A nanobody against Methanocaldococcus jannaschii thioredoxin

A phenylalanine in a loop marked the site on Methanocaldococcus jannaschii thioredoxin where this nanobody was modelled to bind. The site also took in valines and an isoleucine on strands, aromatic residues in helices, and several acidic side chains. Every structure and binding outcome here was a computer model's prediction, and none was measured.

The target sequence was: MVRVMVVIRIFGTGCPKCNQTYENVKKAVEELGIDAEIVKVTDVNEIAEWVFVTPGVAFDDVIVFEGKIPSVEEIKEELKSYLEGK

The starting nanobody, of 122 residues, was: EVQLVESGGGLVQPGGSLRLSCAASGFTISINDMAWYRQAPGKGRELVAGIDSDGGTMYADSVKGRFTISRDNAKNTLYLQMNSLRPEDTAVYYCAAHVPVPGHPHWRRPYWGQGTLVTVSS

Modelled complex:
């Protein structure tokens, strides 16, 4: 049974910016070597409960990025900070 | 503790107006993104209007020109002025805020009020 260190949600309706964000998150998780569950949230009503502007990224219940495509390095920095405080 | 309390809902005739209020406590609304959402019977919750920390606003297409979001920083209160109301505006209206996480000025947690009912009926 696999226990994840964090659930990462990516908010977007499947647009190119949202797909790029998903790829950057995958790469950041791989480079850090952490156990993460990566979830795409594409339903417009569900997205609206979390962010005003897509793409968005949340670590568990914390919104970390909104309205931008975060770089792999930005994601890694925020993941390290989040996991340190966890 | 963060709390959002909506008020001002009620029954109104088509073409009428209502002003919703959302009293916030536990955080300062002037530096946060806030929004109004609504949930109509049998539908999902949808964004109605948002206001960011710089005062920039956004509106769902269905309410543009009829609804105005605003806030009074001195009263720590968010408002939604609803004019030219239509039966399809009938819904429970929720106030929401993205409140900064202590020690992380760019991280946010979403918070919600319990809602206030607006019924538009002839």
């Amino acid at each position: 049974m696999v226990r994840v260190m964090v659930v990462i949600r990516i908010f977007g309706t499947g647009c190119p910016k949202c797909n790029q964000t998903y790829e950057n998150v995958k790469k950041a998780v791989e480079e850090l070597g952490i156990d993460a569950e990566i979830v795409k949230v594409t339903d417009v009503n569900e997205i609206a409960e979390w962010v005003f502007v897509t793409p968005g990224v949340a670590f568990d219940d914390v919104i970390v990025f909104e309205g931008k495509i975060p770089s792999v390095e930005e994601i890694k920095e925020e993941l390290k900070s989040y996991l340190e405080g966890k | 503790e963060v709390q959002l309390v909506e008020s001002g809902g009620g029954l109104v005739q088509p073409g009428g107006s209502l002003r919703l209020s959302c009293a916030a406590s536990g955080f300062t609304i002037s530096i946060n993104d806030m929004a109004w959402y609504r949930q109509a019977p049998g539908k999902g919750r949808e964004l109605v209007a948002g206001i960011d920390s710089d005062g920039g606003t956004m509106y769902a297409d269905s309410v543009k020109g009829r609804f105005t979001i605003s806030r009074d920083n001195a009263k720590n209160t968010l408002y939604l002025q609803m004019n030219s109301l239509r039966p399809e505006d009938t819904a429970v209206y929720y106030c929401a805020a993205h409140v900064p996480v202590p020690g992380h000025p760019h991280w946010r947690r979403p918070y919600w009020g319990q809602g206030t009912l607006v019924t538009v009926s002839s």

Residues were numbered sequentially along each chain, without an antibody scheme. In the starting model, the binder's CDR3 made most of the contacts. Its H98 hydrogen-bonded to the backbone of target W50 and, like binder P110, rested against target I63. Binder W107 lay across target V62, V64, E78, S81 and Y82, with a hydrogen bond to E78. Binder R108 paired its backbone with that of target I63, and binder R109 formed a salt bridge with target D61. In CDR1, D33 and A35 touched the target's loop phenylalanine, F52. Framework Y37 met target A48 and E49, and framework W112 also leaned on E49.

Applied to this binder, G56S, H98Q and W107R together were predicted to be severely detrimental to binding. The model could not place the mutant reliably, so there were no new contacts to read. Binder G56 had made no lasting contact, whereas H98 and W107 had both supplied packing and hydrogen bonds. No single substitution could be blamed, and the starting design remained the running best.

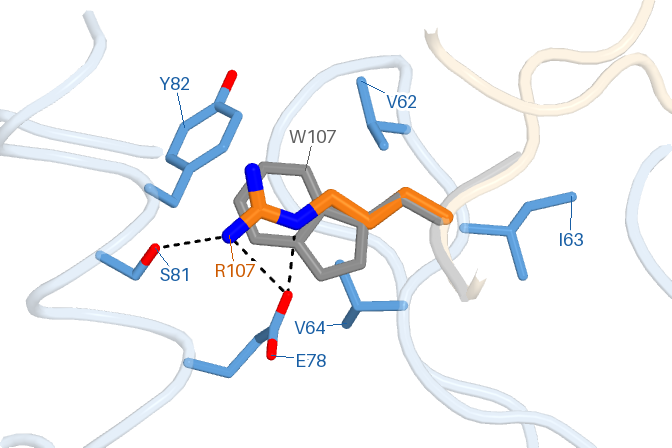
Binder W107R with target V62, V64, E78, S81 and Y82, showing the old side chain in gray, the new one in orange and target residues in blue. Each close-up shows one of several predicted models, with close polar atoms joined by dashes; only those that persist from model to model count as bonds in the text.

Where M58F, H98L and P110V were made, the predicted affinity fell steeply. This mutant also lacked a dependable pose. Binder M58 had no steady partner, but H98 and P110 had both lain against target I63, so disturbing that part of CDR3 was a plausible cause. None of the substitutions was kept.

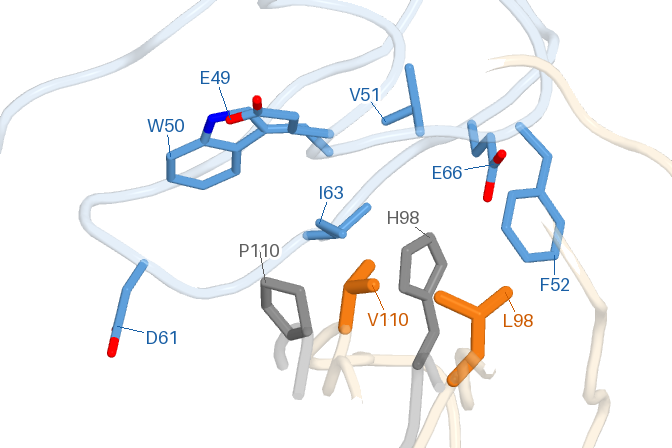
Binder H98L and P110V with target E49, W50, F52 and I63.

With R109K, predicted binding held steady versus the running best. The lysine kept the salt bridge to target D61 and the contact with V62, and also packed against D61. Either positive side chain appeared able to serve this aspartate. The running best retained its arginine.

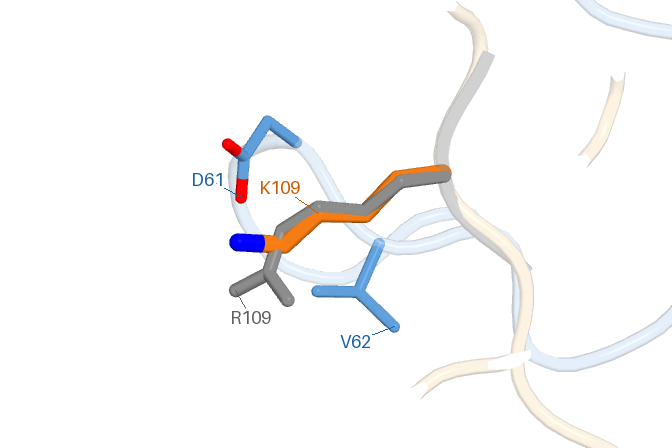
Binder R109K beside target D61 and V62.

The model placed the mutant carrying H98F and W107R far above the running best. Binder F98 gave up the histidine's hydrogen bond but spread its packing over target E49, W50 and F52 as well as I63, as might suit a larger, nonpolar ring among aromatic neighbours. Binder R107 still lay along target V62, V64 and Y82, and now made a salt bridge with E78 and a hydrogen bond to S81. Arginine can fit such a mixed surface because its charged tip sits on a long hydrocarbon stem.

Elsewhere, binder R45 gained a salt bridge with target E49 and binder P110 reached target W50, while binder A35 and R109 lost their packing against target F52 and V62, respectively. Both substitutions were carried forward, and the credit could not be divided between them. W107R had also been in the first mutant, so its presence in a poor combination had not ruled it out.

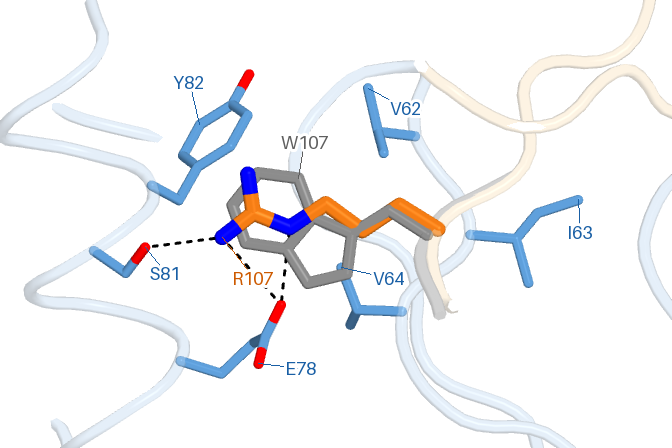
Binder W107R among target V62, V64, E78, S81 and Y82.

Applied to the new running best, M58L, H104F and R109K were predicted to be neutral for binding. Binder position 58 lost a faint contact with target F52, and position 104 only grazed target S81 with either ring. Binder K109 maintained the salt bridge to target D61 and touched V62. Binder A35 returned to target F52, but binder R108 lost a salt bridge with target E66. The mutant was set aside.

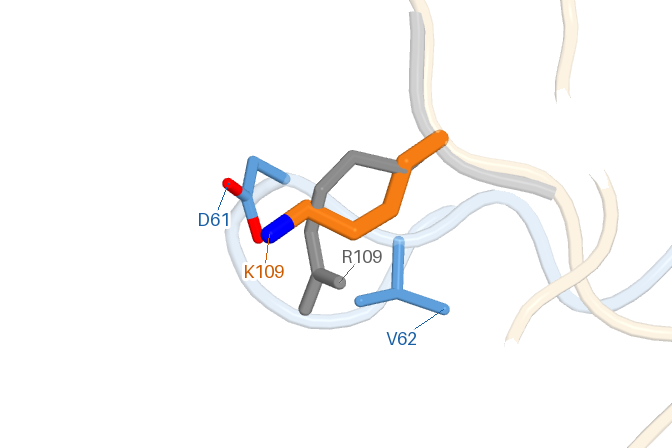
Binder R109K with target D61 and V62.

Where P110V was made alone, the computed affinity dropped sharply. The binder's proline had rested on target W50, and with valine the model found no convincing arrangement of the complex. Proline's compact ring or its restraint on the backbone may have mattered in this particular sequence. The running best kept P110.

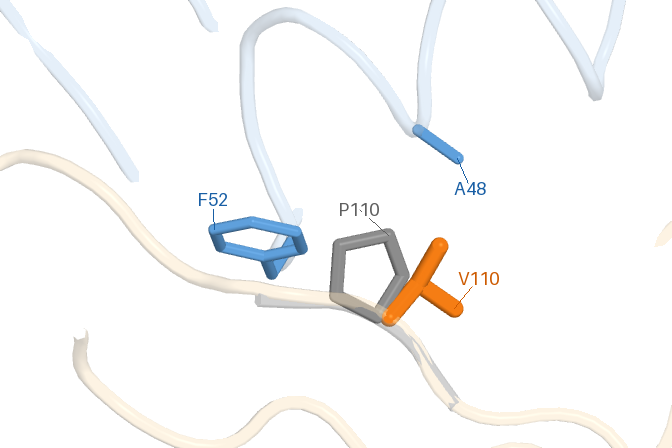
Binder P110V with target A48 and F52, the old binder overlaid on the new pose.

With F98L, predicted binding deteriorated greatly versus the running best. The binder's phenylalanine had contacted target E49, W50, F52 and I63, whereas the leucine mutant could not be positioned with confidence. Since leucine is also hydrophobic, the result suggested that this spot called for a flat aromatic ring. F98 stayed.

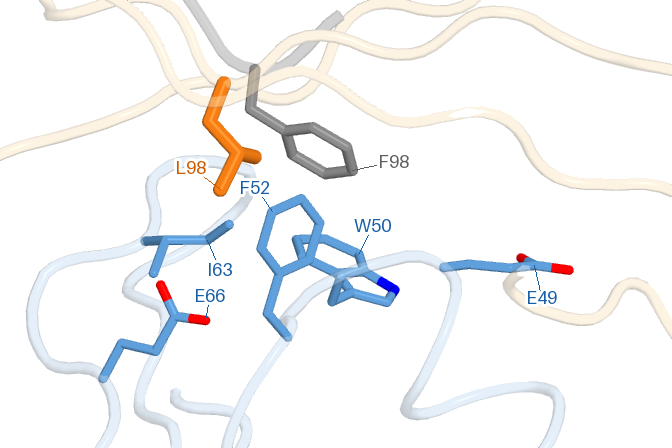
Binder F98L with target E49, W50, F52 and I63.

Modelling of P110Y against the target placed it far below the running best. The proline's contact with target W50 gave way to an uncertain pose. Tyrosine might have been too bulky, or might have changed the shape of CDR3, but no contacts were available to decide. It was not carried forward.

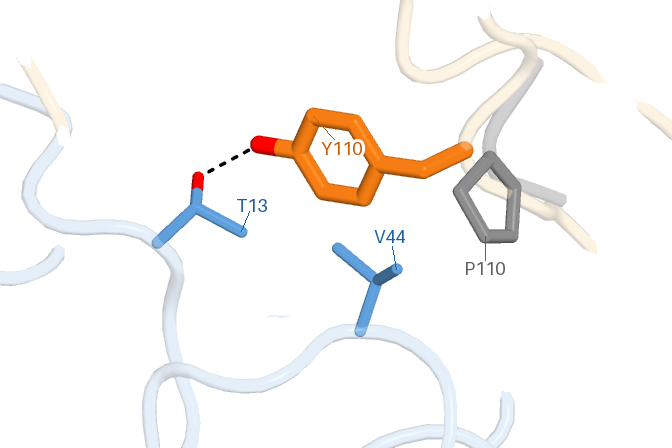
Binder P110Y with target T13 and V44, the old binder overlaid on the new pose.

Applied to this binder, M58W was predicted to be slightly beneficial for binding. The CDR2 methionine had only brushed target F52, and the tryptophan made no consistent target contact, so the contacts did not explain the small gain. This mutant became the running best.

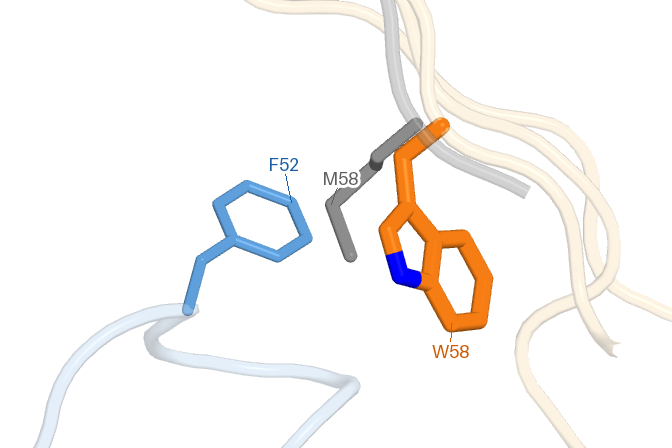
Binder M58W shown with target F52.

Where D52L, R109K and P110V were made together, the predicted affinity climbed a little. In CDR2, an aspartate with no steady partner became a leucine that packed against target F52, a reasonable match of nonpolar surfaces. Binder K109 kept the salt bridge to target D61 and picked up V62. Binder V110 only skimmed target E49, W50 and I63, where proline had packed against the latter two, and binder F98 lost its contact with I63.

All three substitutions were carried forward, with none isolated as the cause. Notably, P110V had been very damaging alone. Its effect seemed to depend on the rest of the binder, which now included L52, W58 and K109, although the contacts did not show why.

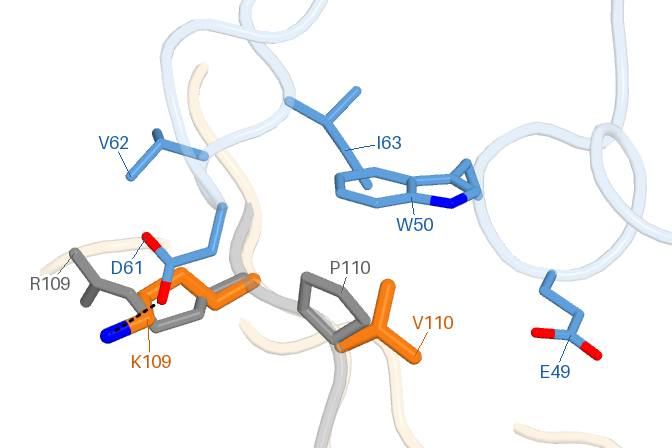
Binder P110V and R109K with target E49, W50, D61, V62 and I63.

With the reversion V110P, computed binding stayed about even with the running best. Proline again rested on target W50 and I63, binder F98 regained I63, and binder R108 packed against target E66, while binder L52 came away from target F52. In this background either residue served at position 110, which suggested that valine had not driven the preceding gain. V110 remained.

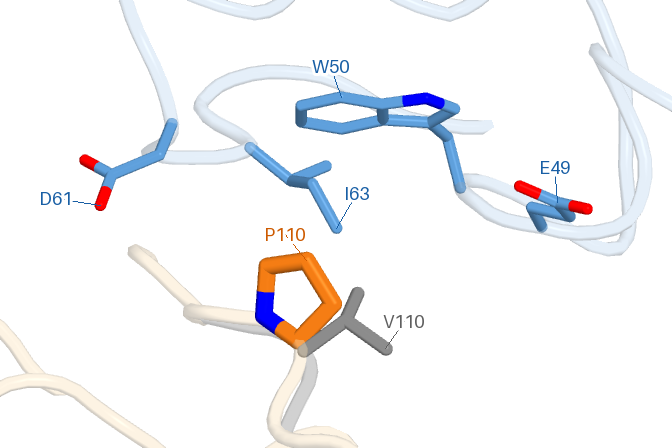
Binder V110P with target E49, W50, D61 and I63.

The prediction for W58L, H104F and H106N put the mutant level with the running best. Binder L58 reached target F52, and F104 remained at the fringe of target S81. Binder H106 had packed against target E78 and hydrogen-bonded to it, whereas the asparagine merely brushed I63 and V64. Binder A35 and F98 regained target F52 and I63, respectively, but binder D33 came near the like charge of target E66, and binder R45 lost its packing against target E49. These gains and losses may have cancelled, and the mutant was not adopted.

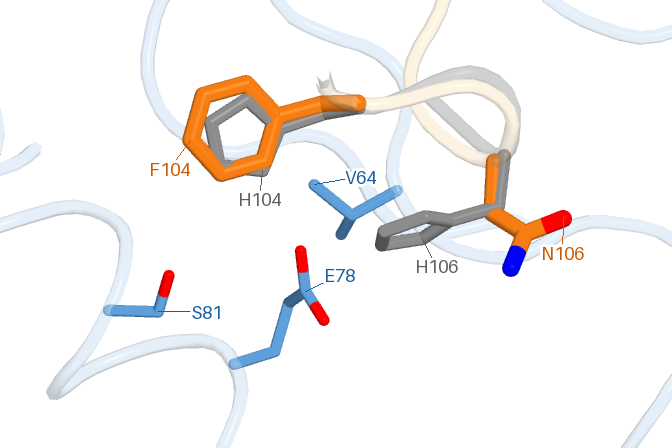
Binder H106N and H104F with target V64, E78 and S81.

Applied to the running best, F98Q was predicted to be highly detrimental to binding. The ring had lain against target E49, W50 and F52, and with a flexible, polar glutamine the binder had no reliable placement. As with leucine, the likely problem was the loss of an aromatic face, which the original histidine had also offered. F98 was retained.

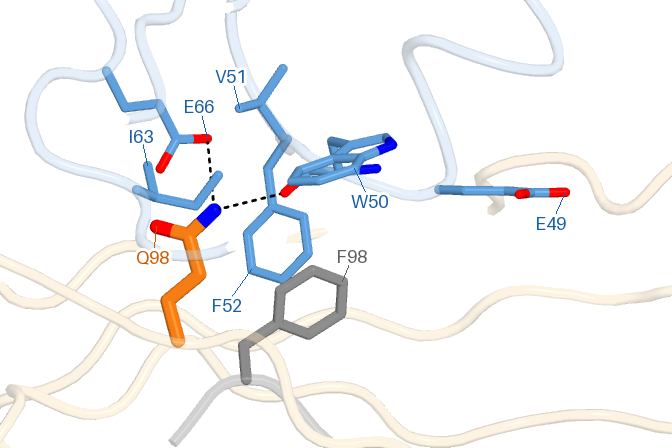
Binder F98Q with target E49, W50, F52 and I63.

Where W58L and P100R were made, the expected affinity was preserved. Binder L58 again packed against target F52, as did binder A35, while position 100 had no steady contact as either proline or arginine. Binder D33 again approached target E66, and binder R45 lost its packing against target E49. The extra contact with F52 thus came with no net gain, and the running best was unchanged.

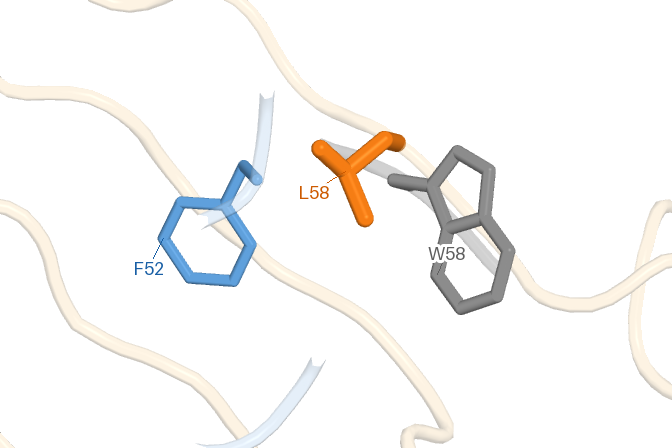
Binder W58L shown with target F52.

The best design overall carried D52L, M58W, H98F, W107R, R109K and P110V. It was predicted to bind far better than the starting nanobody, with a confidently modelled interface.

Its sequence was: EVQLVESGGGLVQPGGSLRLSCAASGFTISINDMAWYRQAPGKGRELVAGILSDGGTWYADSVKGRFTISRDNAKNTLYLQMNSLRPEDTAVYYCAAFVPVPGHPHRRKVYWGQGTLVTVSS

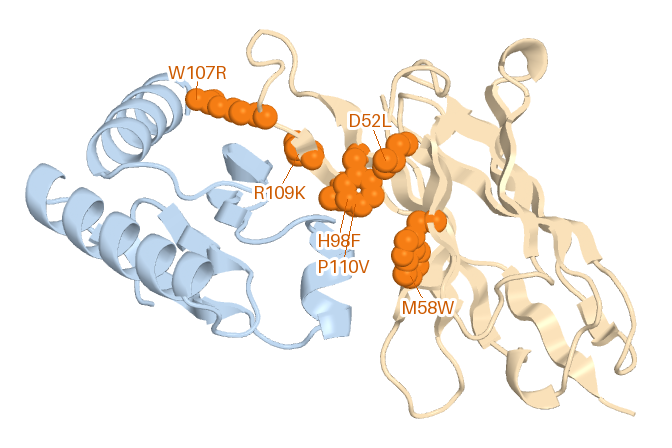
The whole final complex, with the target in pale blue, the binder in pale orange and the side chains that differ from the start as orange spheres.

Taken together, the predictions favored an aromatic ring at binder position 98, with phenylalanine lying against target E49, W50 and F52. The largest gain came when it was paired with arginine at binder position 107, which covered target V62, V64 and Y82 and reached E78. The favored design met the target's other acidic residues with positive charges too: binder R45 at E49, binder R108 at E66, and lysine at binder position 109 for D61, where arginine did about as well. It also held hydrogen bonds from binder Y37 to the backbone of target A48, from binder H106 to target E78, and between the backbones of binder R108 and target I63.

Nonpolar side chains at binder positions 52 and 58 accompanied slight predicted gains at most, and more contact with target F52 was not reliably better. The predictions argued against leucine or glutamine at binder position 98 and against tyrosine at 110. Proline was the safer residue at 110, since valine was tolerated only alongside other substitutions.